User: A histidine sits among the greasy side chains of one helix on my target, a PA2169 family four-helix-bundle protein from Paraglaciecola. I have an 89-residue minibinder for that site.

Target: MSNPNHVEKVSSIIKVLNGGIEFYSDATEKVEPQSIKTVFQQMINDKQAAITTLQPFAVAEKGEHEDDSAVAVDIRNMHTKVISSLTSNSDHTFVSQLEEVEDKILAELRDALKEDQSAACTMALNKVLTDMKRNHDQMRALQKSTA

Starting binder: SDFDAILDDDDLSEDELEKIIIELYPEILKIVKKIIKKAKAKGDDDIRQEAELLAAEAFYVVQNGQDPKGVISFLKKALKSAKKLLKKV

Computed backbone of the complex, before any changes:
């Protein structure tokens, strides 16, 4: 029998979003074109909205808001700062690595949607998934145009 | 040295192990960056490629490792390898 109030894997998604916001923020300082900085700020805003949608379910899951970052994303951020300083196309390097973060976000959302979630949580996850698919597609296009 | 002592403590939480990873990984990157710059200046493509591979392997283990203690053990070996490689350049 499934628990109608069951919430699972939402804290993990929020950790990836928190790390993504920090990474986009740091990357904004490093990329040169203003058009790229503007896209990164939109990604930050959209991820903050997603976190706002999901935090009530993290409280249901673990008893508190999720404020930590995913280690894998934080390490990708550190790695990218070094590798970009060693390449000739630094902007593309940041964009490519942030597109990988977008892939991870979608994978985490899809994994959570495979679980037997409450109806309210499922609805929230699907809304966030729709918004993050748009972010992903924008970053994929930017990755191709900066290549 | 401090990383070696920490790994012997079976009571470490996952949060504590993750903090070790966050502290250890940048040390590897600092050395690899130094090797790559020196190798490029000398035109030593073999050492440059070896340093790039070392960084890529450490990154891969962090991204895909299931066991934080196993990840830390690999990173300690990678750090030792990076220090050895730096001496060759």
């Amino acid at each position: 029998m499934s628990n109608p109030n069951h919430v699972e894997k939402v804290s993990s998604i929020i950790k990836v979003l928190n790390g993504g916001i920090e990474f986009y923020s740091d990357a904004t300082e490093k990329v040169e074109p203003q058009s790229i900085k503007t896209v990164f700020q939109q990604m930050i805003n959209d991820k903050q909205a997603a976190i706002t949608t999901l935090q009530p379910f993290a409280v249901a899951e673990k008893g508190e808001h999720e404020d930590d970052s995913a280690v894998a994303v934080d390490i990708r951020n550190m790695h990218t700062k070094v590798i970009s300083s060693l390449t000739s196309n630094s902007d593309h390097t940041f964009v490519s690595q942030l597109e990988e973060v977008e892939d991870k976000i979608l994978a985490e959302l899809r994994d959570a949607l495979k679980e037997d979630q409450s109806a309210a949580c499922t609805m929230a996850l699907n809304k966030v998934l729709t918004d993050m698919k748009r972010n992903h597609d924008q970053m994929r296009a930017l990755q191709k145009s900066t290549a | 040295s401090d990383f070696d002592a920490i790994l012997d403590d079976d009571d470490l939480s996952e949060d504590e192990l993750e903090k070790i990873i966050i502290e250890l990984y940048p040390e590897i990157l600092k050395i690899v960056k130094k090797i790559i710059k020196k190798a490029k200046a000398k035109g030593d493509d073999d050492i440059r490629q070896e340093a790039e591979l070392l960084a890529a392997e450490a990154f891969y283990v962090v991204q895909n490792g299931q066991d934080p203690k196993g990840v830390i053990s690999f990173l300690k070996k990678a750090l030792k390898s990076a220090k050895k490689l730096l001496k060759k350049v």

Advisor: That histidine is the target's H79, which accepts or donates a hydrogen bond with binder Y25. Every structure and outcome here is computed, with no experiment behind it. Mutations are in the binder, and each mutant is compared with the running best, initially your starting sequence.

User: Binder E18 rests on target V71, L29 on M78 and V82, and K40 grazes L86. Is E18I with L29R and K40R harmful or helpful?

Advisor: Very harmful, the prediction suggests. No reliable pose emerges. Arginine probably suits L29's greasy surroundings poorly, though the three mutations can't be separated.

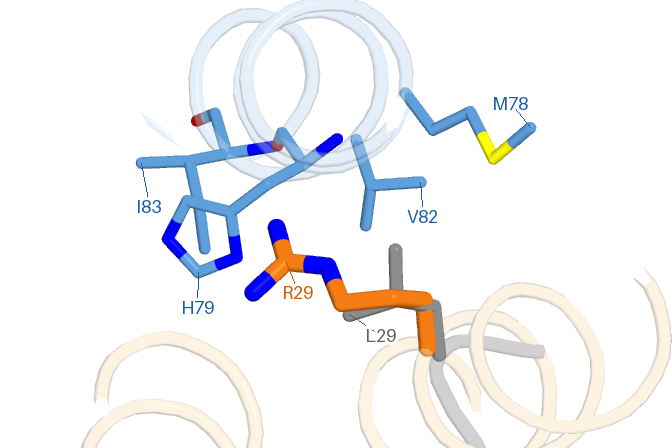
L29R laid onto the earlier pose near target M78, H79 and V82, with the old side chain gray, the new one orange and target residues blue. Dashes in these pictures mark polar contacts in a single prediction; the text goes by what most predictions agree on, which may be fewer bonds.

User: Y25 touches target I75 as well as H79, K33 brushes V82 and S85, and I36 lies against L86. Does Y25I with K33R and I36K improve or worsen binding?

Advisor: It greatly worsens predicted binding, leaving the pose uncertain. Losing the tyrosine's hydrogen bond and placing a charge beside L86 could both contribute.

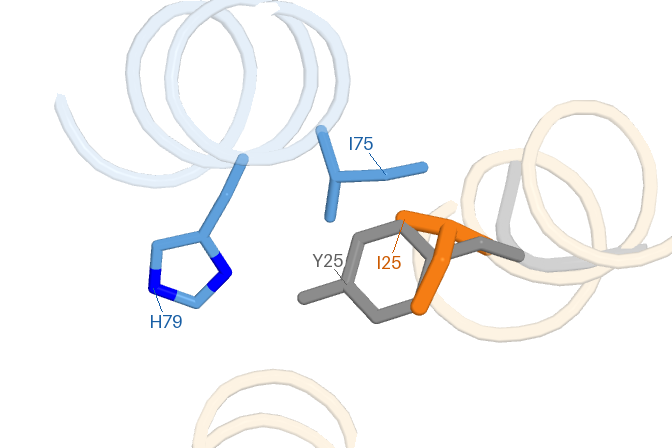
Y25I laid onto the earlier pose, with target I75 and H79.

User: Estimate what L29F alone does, replacing the leucine against target M78 and V82.

Advisor: It likely impairs binding severely. The ring keeps V82 but trades M78 for H79, suggesting that shape matters here as well as hydrophobicity.

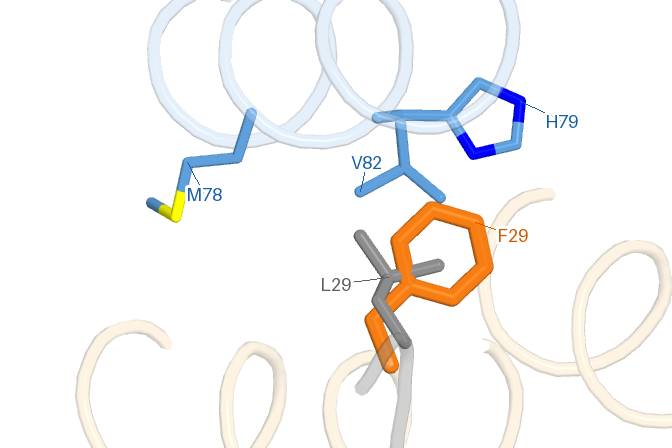
L29F beside target M78, H79 and V82.

User: I21 only skims target V71 and I75. Should I prioritize I21W?

Advisor: No, predicted binding falls sharply. The model finds no convincing placement, perhaps because tryptophan needs more room than this edge offers.

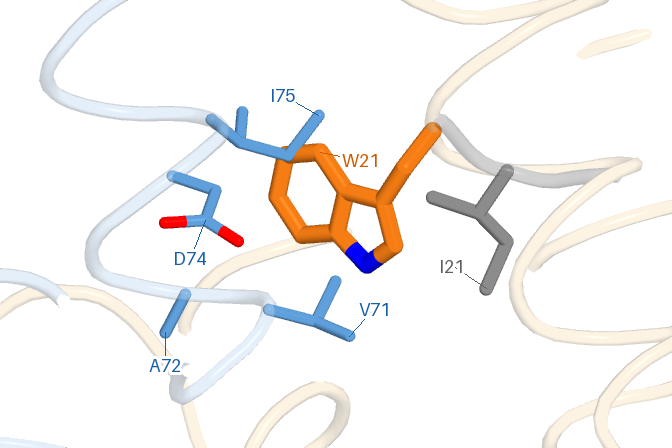
I21W laid onto the earlier pose, near target V71 and I75.

User: I22 contacts target I75 and M78, L29 contacts M78 and V82, and K40 grazes L86. How would you classify I22A with L29W and K40Y?

Advisor: Strongly detrimental, as modelled. A22 touches only V71, W29 only V82, and Y40 nothing steadily. Disrupted hydrophobic packing probably outweighs new contacts from binder Y25 to M78 and a salt bridge from binder D15 to target K15.

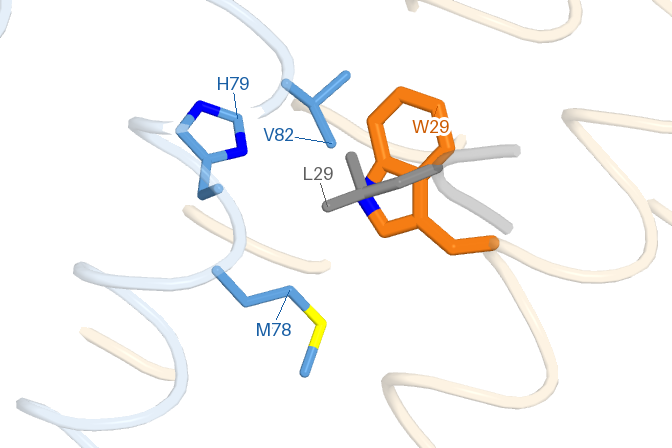
L29W with target M78, H79 and V82.

User: K37 has no steady partner on the target. Tighter or looser binding after K37L?

Advisor: Tighter, by prediction, so this becomes the running best. L37 packs against target L86, plausibly extending the hydrophobic contact that binder I36 already makes.

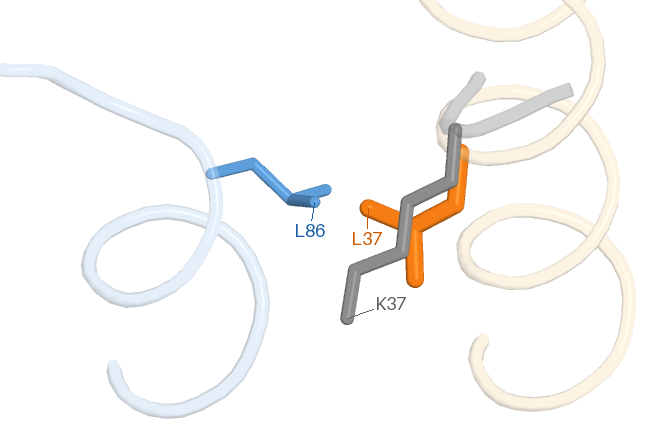
K37L next to target L86.

User: E18 touches target V71, while K34 and K77 have no lasting contacts. Is E18D with K34D and K77R harmful or helpful?

Advisor: Neither, apparently, in the model. D18 still reaches V71 and the other two remain unengaged, which may explain the tolerance. These mutations aren't kept.

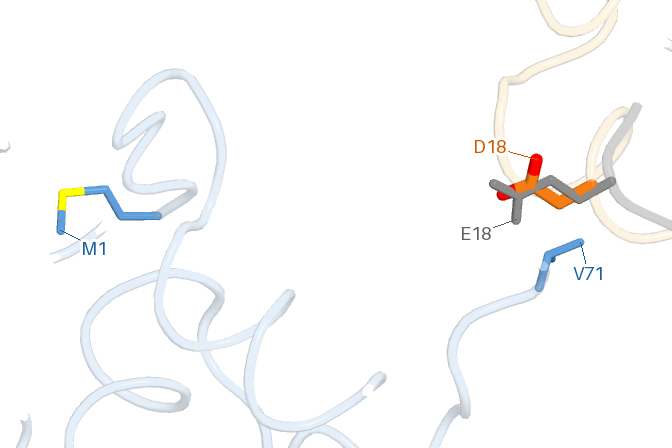
E18D with target M1 and V71.

User: F59, on the binder's third helix, lies across target I75, R76 and H79. Can you tell me whether F59R improves or worsens binding?

Advisor: It worsens computed binding substantially, with no dependable pose. Arginine probably sacrifices the ring's packing while bringing positive charge near R76.

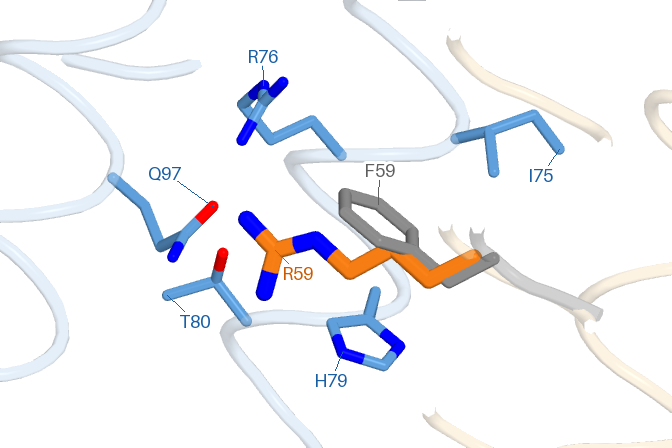
F59R laid onto the earlier pose, among target I75, R76 and H79.

User: Y25 packs against target I75 and H79 and hydrogen-bonds to the latter. What's your estimate for Y25G?

Advisor: Likely a major impairment, and the pose is unresolved. Glycine removes both ring and hydroxyl and may destabilize the helix, so the hydrogen bond's own worth remains unclear.

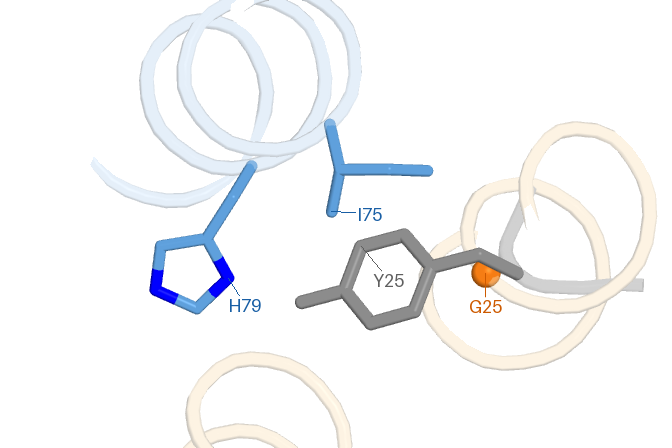
Y25G laid onto the earlier pose, facing target I75 and H79.

User: Q66 sits in a binder loop without steady target contact. Should I prioritize Q66N?

Advisor: No particular reason; predicted binding is about unchanged. N66 stays clear of the target too, and the running best stands.

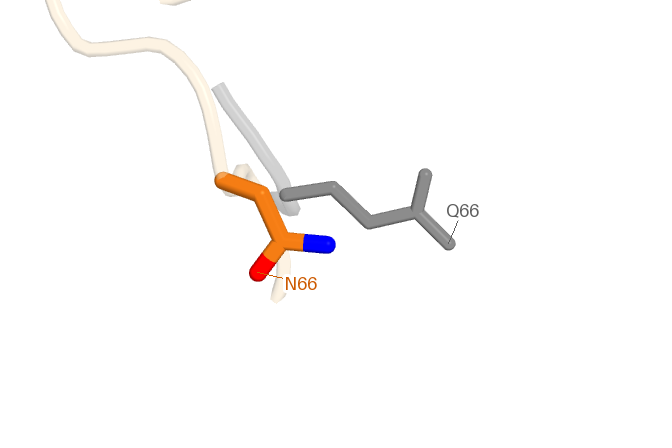
Q66N, with no target residue close enough to draw.

User: Back at I21, which skims target V71 and I75, is I21V enhancing, neutral or detrimental?

Advisor: Neutral in the prediction, and not adopted. Valine makes the same glancing contacts, so this position seems to tolerate trimming far better than added bulk.

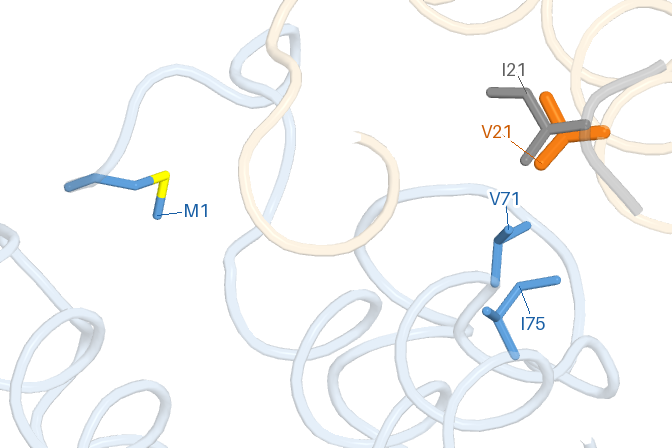
I21V near target V71 and I75.

User: In the running best, L29 meets target M78 and V82, L37 meets L86, and K40 hydrogen-bonds to L86's backbone. Tighter or looser after L29F, L37I and K40E?

Advisor: Much looser, computationally. F29 again swaps M78 for H79, while I37 and E40 disengage. Binder Y25 also loses its packing on H79, and K33 on V82. L29F was damaging alone, so the others' share is unknown.

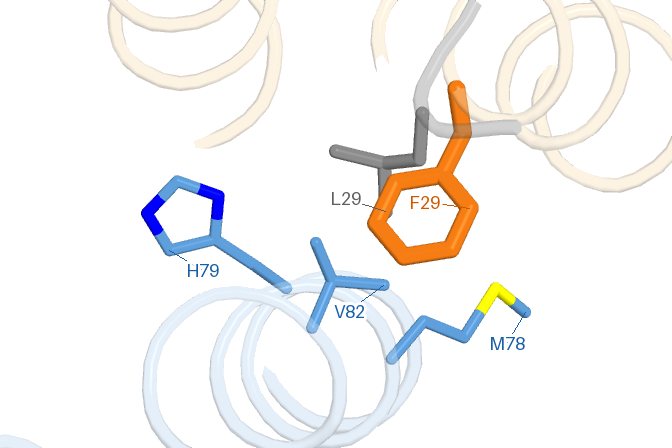
L29F in this triple mutant, with target M78, H79 and V82.

User: I36 leans on target L86. Is I36T harmful or helpful?

Advisor: Harmful, apparently, though the predicted loss is more moderate. The smaller, polar threonine hardly reaches L86, probably weakening that hydrophobic cluster. Binder D15 also comes near the like-charged target D68.

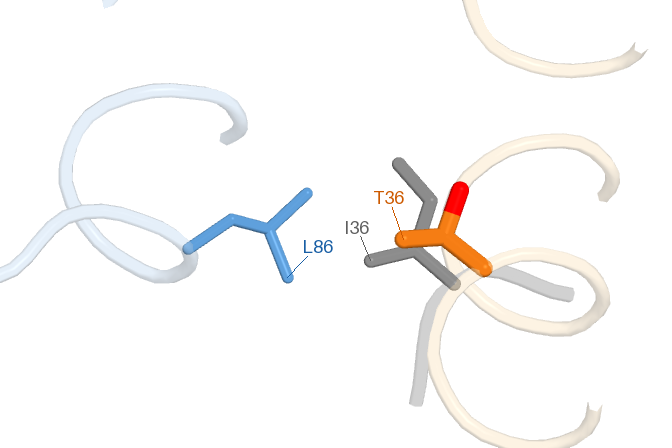
I36T beside target L86.

User: E18 touches target V71, L29 touches M78 and V82, and F59 touches I75, R76 and H79. Does E18F with L29Y and F59Y improve or worsen binding?

Advisor: It worsens the prediction badly, and no trustworthy pose remains. Another ring at position 29 is a suspect, but F59Y and E18F can't be judged individually.

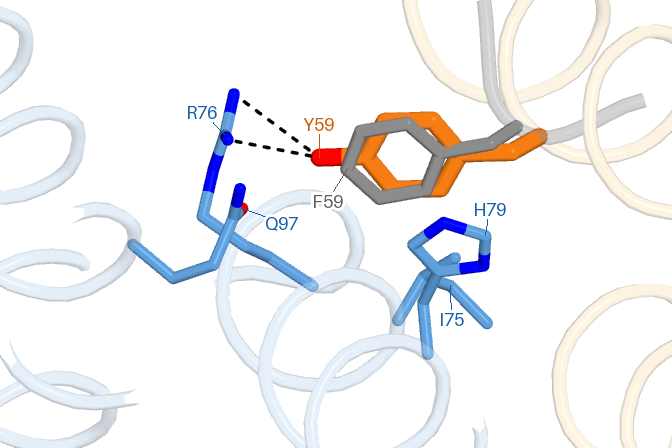
F59Y with target I75, R76 and H79.

User: E18 contacts target V71, I22 now contacts V71, I75 and M78, and K40 bonds to L86's backbone. Estimate the effect of E18D, I22Y and K40R together.

Advisor: They likely improve binding, and all three enter the running best. D18 and R40 preserve their contacts. Y22 keeps isoleucine's partners and adds packing and a hydrogen bond with target D74, a plausible but unisolated source of the gain. Binder I21 settles against I75 and K33 bonds to S85, although F59 leaves I75 and D15 approaches D68.

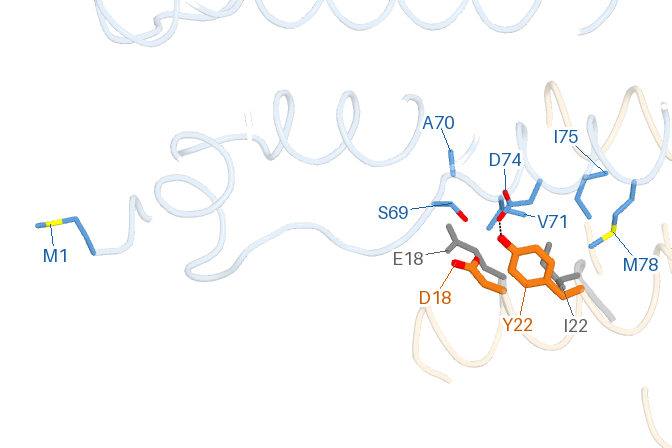
I22Y and E18D with target V71, D74, I75 and M78.

User: K33 now lies along target V82 and L86 and hydrogen-bonds to S85. Should I prioritize K33Y?

Advisor: No, expected binding drops steeply. Y33 holds no steady contact and the binder shifts, losing the I21 contact with I75 and the Y22 bond to D74. Lysine's flexible stem and polar tip seem to fit where a rigid ring doesn't.

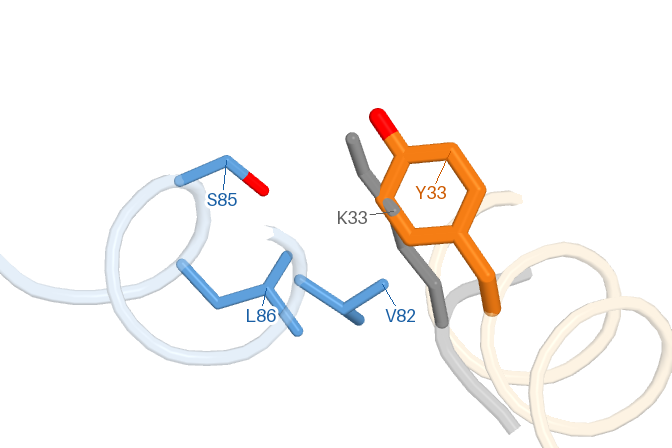
K33Y near target V82, S85 and L86.

User: L29 sits on target M78 and V82, I36 on L86, and F59 on R76 and H79. Classify L29H with I36Y and F59E.

Advisor: Highly detrimental in the model, with no credible pose. Three hydrophobic contacts change at once, and any attraction between E59 and R76 seems insufficient to compensate.

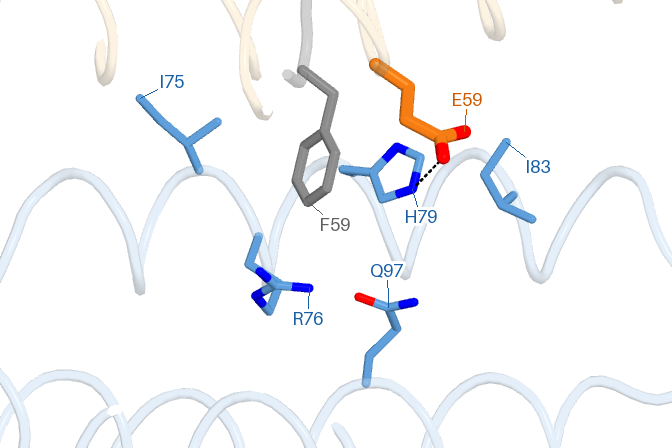
F59E with target I75, R76 and H79.

User: Which design comes out best overall?

Advisor: The one carrying E18D, I22Y, K37L and K40R. Its predicted interface is confident and far better than the starting one.

Final binder: SDFDAILDDDDLSEDELDKIIYELYPEILKIVKKIILKARAKGDDDIRQEAELLAAEAFYVVQNGQDPKGVISFLKKALKSAKKLLKKV

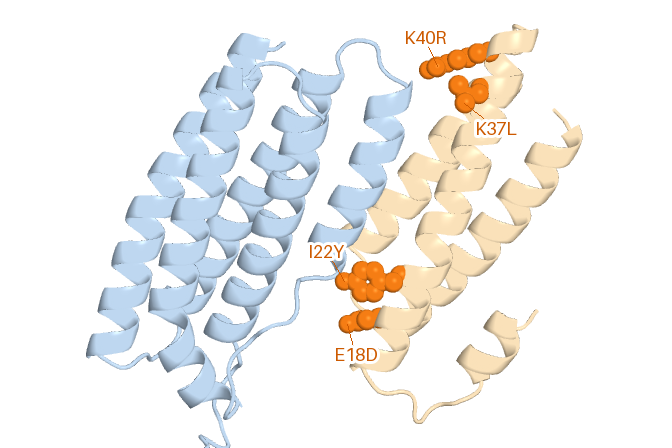
The final complex, target pale blue and binder pale orange, with side chains that differ from the start as orange spheres.

User: What does this target want from a binder?

Advisor: The predictions favor hydrophobic coverage of the target's helix from V71 to L86, with hydrogen bonds alongside. In the middle, they favor binder Y25 against I75 and H79, F59 against R76 and H79, and leucine at 29 against M78 and V82. Binder P26, V62 and Q63 also make contacts, but are never varied.

At one end, the best design has Y22 covering target V71, I75 and M78 while bonding to D74, with a modest aliphatic residue at 21. At the other, the models favor I36 and L37 around target L86, K33 reaching S85, and lysine or arginine at 40 bonding to L86's backbone.

They argue against rings at binder positions 29 and 33, tryptophan at 21, stripping the side chain from 25, threonine at 36 and charge at 59. The changes tried at 34, 66 and 77, away from the interface, appear to matter little.